Engineer: The target is UPF0102 protein H0V32_13475 from Actinomycetes.

Target sequence: MGTKDVSPQQGPQHSGAHRQGCGGGAVRAAVGAFGEDVAARHLQDQGFVLLDRNWRCSAGEIDLVARSGGILVFCEVKTRRGPGFGSPAEAVDRRKAARLRRLAMRWLSEHEVHPAQVRIDVIGVVMPPRASGRGGIEVEHLTGVC

Starting minibinder: EKEDYKEIYRIIADALISLEDGPGNPKELKAALKKLKEFQKKNPHSSSHLVRIFKKLQSAYYEIVREARRRKKKKR

Computed backbone of the complex, before any changes:
């Protein structure tokens, strides 16, 4: 489980009466790990090289760091199970954007990478039920959200 | 290789979906763990990231089984 599964995935989805019995922590960790792996493969399929996963510092965690040419991407992954409509990926608010930029700057201060462009992306991963007929795992990639 | 990963990802996803909002289905999760282990044996070079997923799924399985035992005790 990444730290994002503990913090950002505790939103409205976890406040409902349906959280009983599943021992949330371990299941949420498994969902997060799967979603991050799907997102990592998505980035690799698009030609990015992964530089880091689940990087942590005192201020927080970055899910994925990837590079393609002069572009360095810091990526947040959001994963959702079930039949719901709509995308888990969405624009981040100003406070989250500022935190992500600070984490990106911290990562850069610890690594000798000199990109021409730094970008923050969000990747949403949806696992629709097989009965839905929607096929496989769905990925929505929002580039440059901040 | 792309087709192999698509199938294993679908199996993992189905198992995780079965755990949404309930006590879960430990048989389906256990079956997924078995298939993932078999996949890793046949694809050792490509499966290092799947080890992390396997451990997380295994932890979830044991937690579900433990919770199911508590629910049975509580009902008696």

Analyst: All structures and binding changes here are computed predictions, not experimental observations.

Engineer: What do the binder changes D14Q and R52K do?

Analyst: Predicted affinity rises, so this candidate becomes the parent. In helix 1, Asp14 only grazes the target's Arg130, whereas Gln14 hydrogen-bonds to the Ala131 backbone. In helix 3, Lys52 gives up arginine's salt bridge to target Glu36 but escapes the like charge of Arg53. The binder also shifts, so neither change earns sole credit.

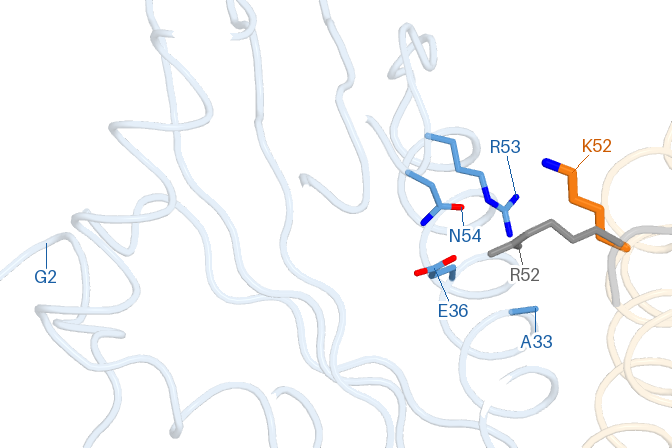
R52K near target Glu36, Arg53 and Asn54, with the old side chain gray, the new one orange and target residues blue. Dashes in these pictures mark polar contacts in a single prediction; a bond that most other predictions lack is treated as absent in the text.

Engineer: What about Y5F with A13L?

Analyst: Predicted affinity falls. Phe5 rests against the target's Arg41 as tyrosine does. Leu13 adds target Met127 and Pro128 to alanine's contacts, but binder Leu16 loses Met127, perhaps through crowding.

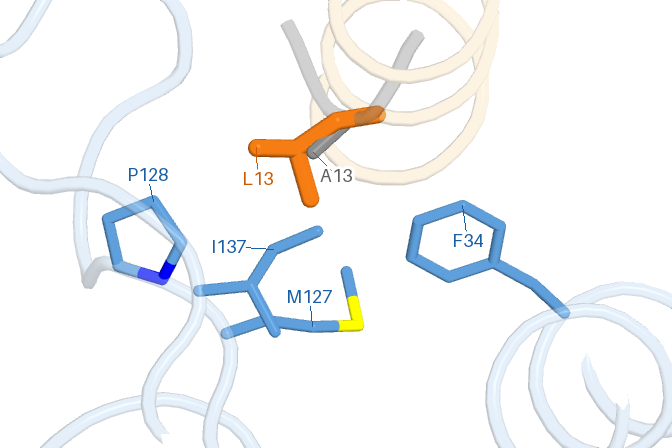
A13L among target Phe34, Met127, Pro128 and Ile137.

Engineer: And E20D with E63V?

Analyst: The pair decreases predicted affinity. Asp20 keeps the salt bridge to target Arg81 but no longer reaches Val31, while Val63 loses glutamate's faint contact with Ala26. Shorter reach may be the cost.

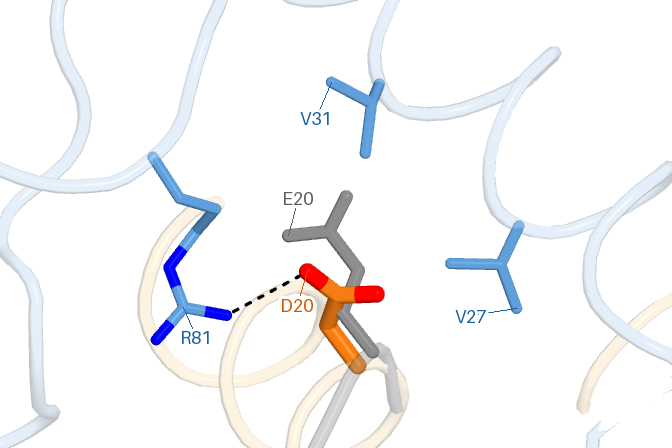
E20D beside target Val27, Val31 and Arg81.

Engineer: How do L19I, D21W and K56I fare?

Analyst: Predicted affinity falls. Ile19 still meets target Val27, and Ile56 trades Ala33 for Ala26. Trp21 lies against Arg81 but cannot replace aspartate's salt bridge, a plausible loss.

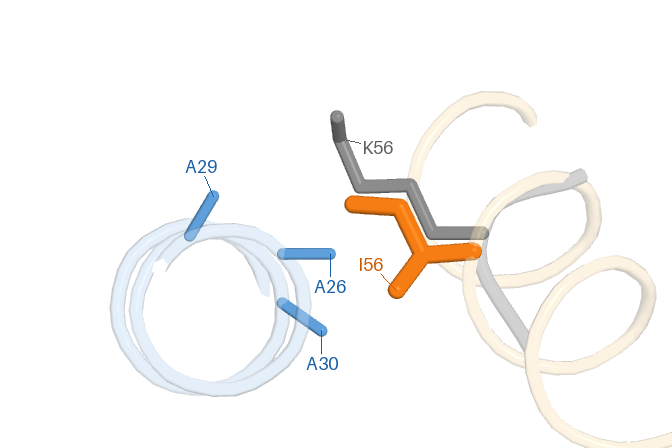
K56I near target Ala26, Ala29 and Ala30, with the old binder superimposed on the new pose.

Engineer: Suppose we combine A13W, I53W and K56I.

Analyst: There is a decrease in predicted affinity. Both tryptophans add contacts and hydrogen bonds, but Ile56 keeps only Ala30 of lysine's three target alanines. The binder shifts, and its Leu16 and Ile17 leave target Met127, suggesting that the bulk disturbs the existing fit.

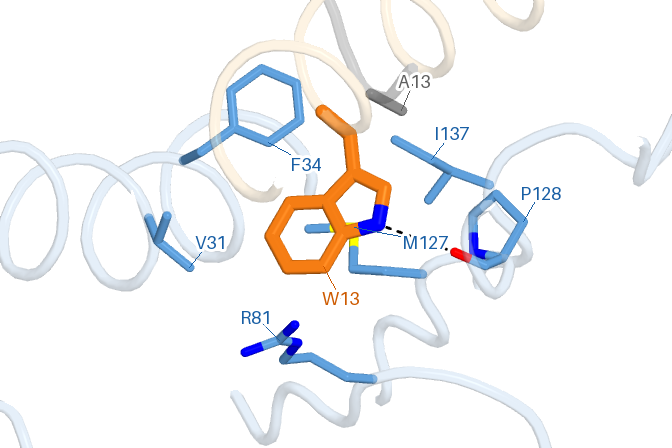
A13W amid target Val31, Phe34, Arg81, Met127 and Pro128.

Engineer: What happens with H49Q and I53L?

Analyst: Predicted affinity increases, making this the new parent. Gln49 loses histidine's hydrogen bond to target Arg53 and only brushes the surface. Leu53 covers Ala33, Phe34 and Asp37 as isoleucine does, while binder Ala60 and Glu63 settle against target Val27 and Ala26. Helix 3 may sit better, though either change could be responsible.

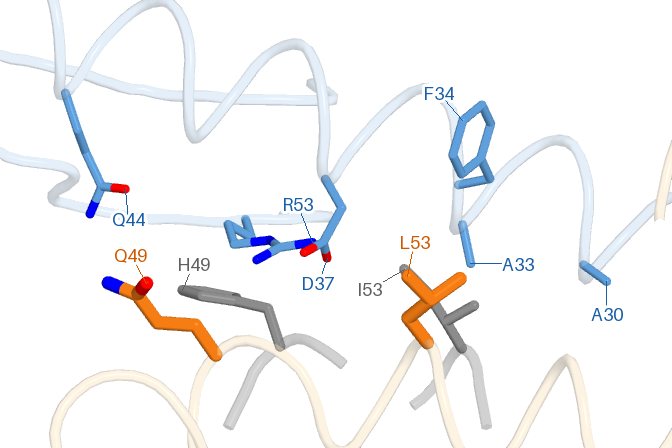
I53L and H49Q near target Ala33, Phe34, Asp37 and Arg53.

Engineer: What of L19F, L50K and E67R?

Analyst: Together they make predicted affinity fall. All three firm up weak contacts: Phe19 meets target Val27, Lys50 forms a salt bridge with Asp37, and Arg67 hydrogen-bonds to the Gly23 backbone. These gains do not explain the result.

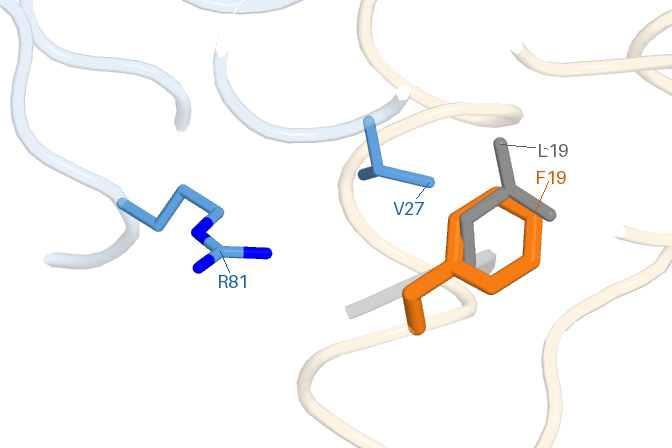
L19F beside target Val27 and Arg81.

Engineer: How about Y9F, Q14D and K52R?

Analyst: Predicted affinity rises, and this candidate takes over as parent. Phe9 loses tyrosine's hydrogen bond to target Asp37 but still contacts Phe34, Asp37, Val38 and Arg41, so the ring appears sufficient. Positions 14 and 52 revert to their starting residues, with Asp14 marginal and Arg52 pairing with Glu36, as Lys52 does in the outgoing parent. Binder Ala13 regains target Met127, and Leu16 regains a backbone hydrogen bond to Arg81.

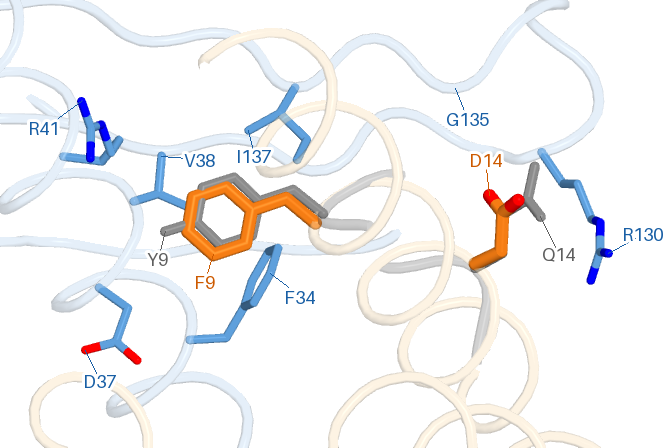
Y9F and Q14D with target Phe34, Asp37, Val38, Arg41 and Arg130.

Engineer: What comes of I17V, E20M and A60L?

Analyst: Predicted affinity decreases. Met20 and Leu60 keep the same neighbors, and Val17 reaches beyond target Met127 to Arg81, Arg130 and Ala131. However, the binder shifts and loses Leu16's hydrogen bond and Ala13's contact with Met127, which may outweigh those additions.

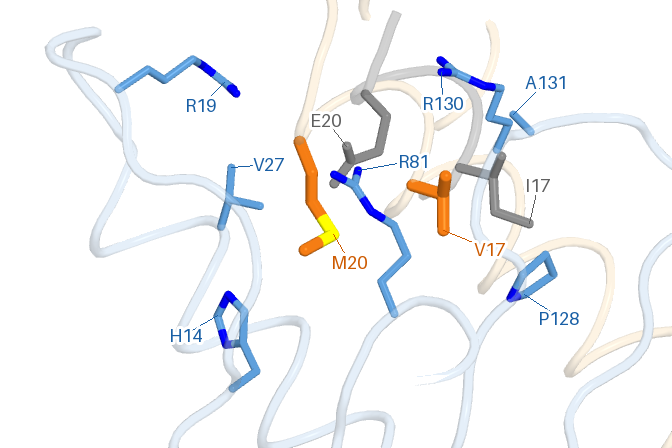
I17V and E20M near target Val27, Arg81, Arg130 and Ala131.

Engineer: And K56Y with E63T?

Analyst: Predicted affinity falls sharply, and the binder cannot be placed reliably. In the parent, Lys56 lies across target Ala29, Ala30 and Ala33, and Glu63 hydrogen-bonds to the Ala26 backbone. A rigid ring may fit that surface poorly, or threonine may be too short.

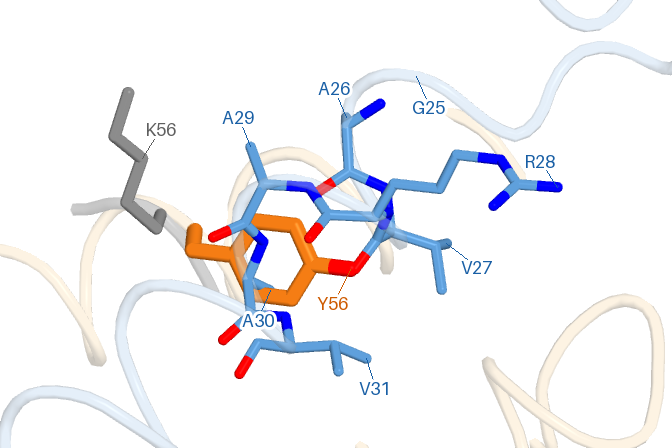
K56Y near target Ala26, Ala29 and Ala30, with the candidate superimposed on the parent's pose.

Engineer: What do Y5L and E7R give?

Analyst: A decrease in predicted affinity. Position 7 stays clear of the target either way. Leu5 scarcely reaches target Arg41, and binder Phe9 loses it too, suggesting that tyrosine's ring helps seat this end of helix 1.

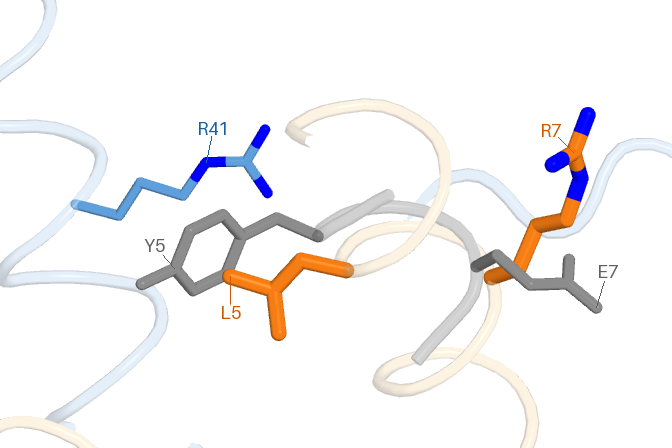
Y5L and E7R with target Arg41, the old binder superimposed on the new pose.

Engineer: How does I12L with L19R do?

Analyst: Predicted affinity falls steeply, leaving no trustworthy binding arrangement. The parent's Ile12 and Leu19 cover target Phe34 and Val27. Putting a charge against greasy Val27 could be costly, although the altered shape at 12 may contribute.

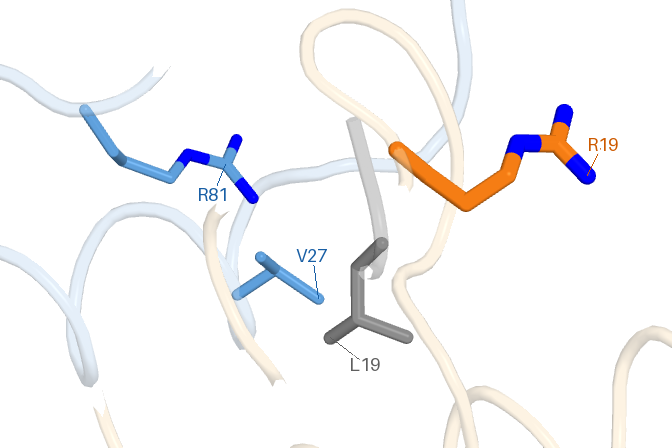
L19R near target Val27 and Arg81, with the candidate overlaid on the parent's pose.

Engineer: What about I17V, S18V and K75G?

Analyst: The decrease in predicted affinity is large. Val17 trades target Met127 for Arg81, Arg130 and Ala131, and Leu16's hydrogen bond disappears again. Position 18 stays peripheral and 75 makes no lasting contact, though glycine could weaken helix 3. The contacts do not fully account for so large a drop.

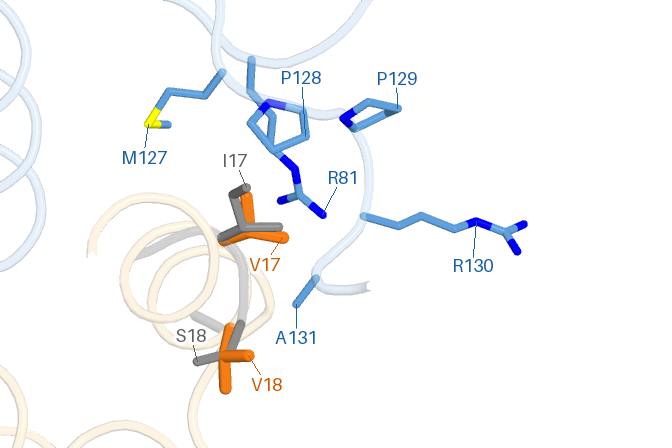
I17V and S18V near target Arg81, Met127, Arg130 and Ala131.

Engineer: Suppose we make Y5L, F9Y and A60L.

Analyst: Predicted affinity falls. Leu5 and Leu60 keep their partners, while Tyr9 hydrogen-bonds to target Asp37 but loses Arg41. The binder shifts, taking Leu16 off target Met127 and Ala13 off Ile137, so the new bond may not repay the lost packing.

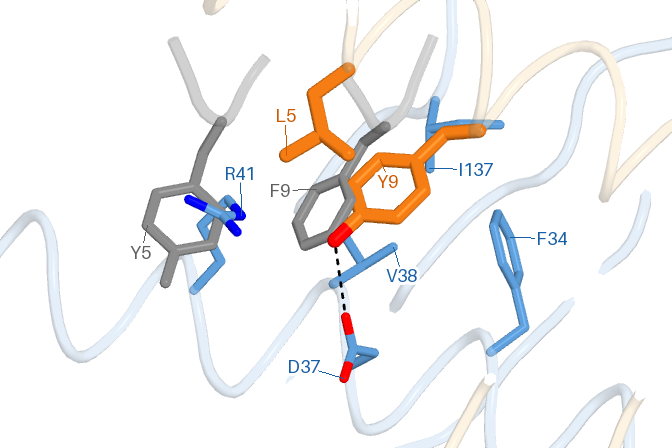
F9Y and Y5L beside target Phe34, Asp37, Val38 and Arg41.

Engineer: And L50Y with R76E?

Analyst: Predicted affinity is essentially unchanged, so the parent stays. Tyr50 contacts target Asp37 more fully than leucine does, without evident benefit, and the binder's terminal residue remains off the interface.

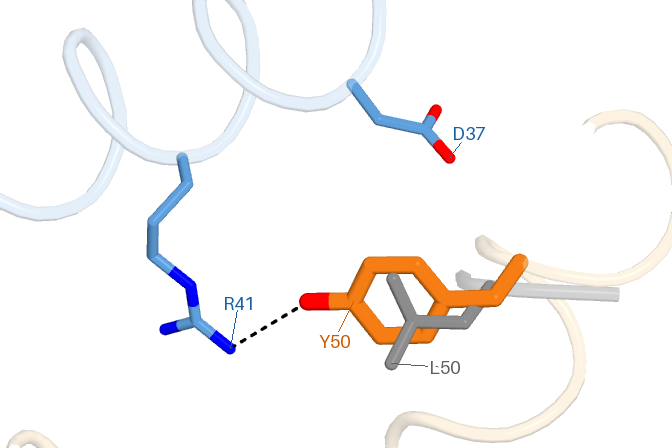
L50Y near target Asp37 and Arg41.

Engineer: What is the effect of Y5W and R52T?

Analyst: They decrease predicted affinity. Trp5 keeps the contact with target Arg41, but short, neutral Thr52 only skims Ala33, giving up the Glu36 salt bridge and Asn54. That loss may contribute, as may Leu16's missing hydrogen bond.

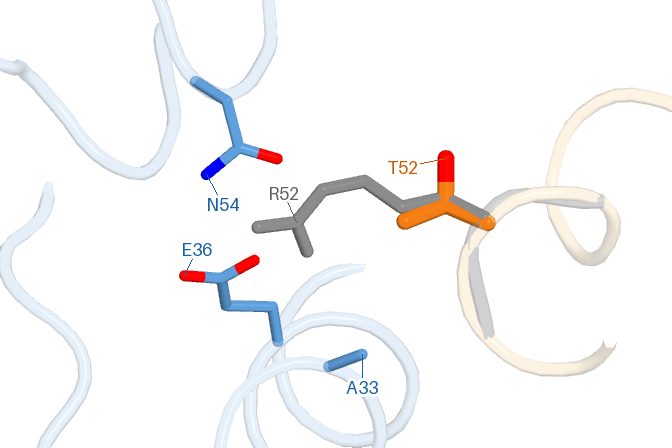
R52T near target Ala33, Glu36 and Asn54.

Engineer: Which design comes out best, and what does this target want?

Analyst: The best carries Y9F, H49Q and I53L relative to the start. Its predicted affinity is far higher, and its interface is modelled with confidence.

Final sequence: EKEDYKEIFRIIADALISLEDGPGNPKELKAALKKLKEFQKKNPHSSSQLVRLFKKLQSAYYEIVREARRRKKKKR

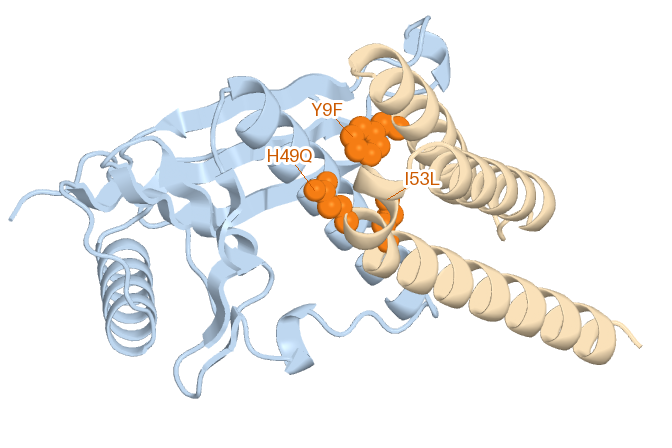
The final complex, target pale blue and binder pale orange, with side chains that differ from the start as orange spheres.

Analyst: The predictions favor a closely fitted hydrophobic face on helix 1. Binder Phe9, Ile12, small Ala13 and Leu16 surround target Phe34, while Ile17 meets Met127 and Leu19 covers Val27. Tyr5 lies against Arg41, and Glu20 and the Leu16 backbone engage Arg81.

On helix 3, they favor Leu53 by target Phe34, flexible Lys56 across the alanines, small Ala60 by Ala26 and Val27, a positive residue at 52 for Glu36, and Glu63 reaching the Ala26 backbone.

They argue against bulk at 13 or 60, valine at 17, charge at 19, a ring at 56 and replacing Tyr5, although each was tried only alongside other changes. Added contacts often accompany lower predicted affinity, so preserving the fit of both helices appears to matter more than touching more of the target.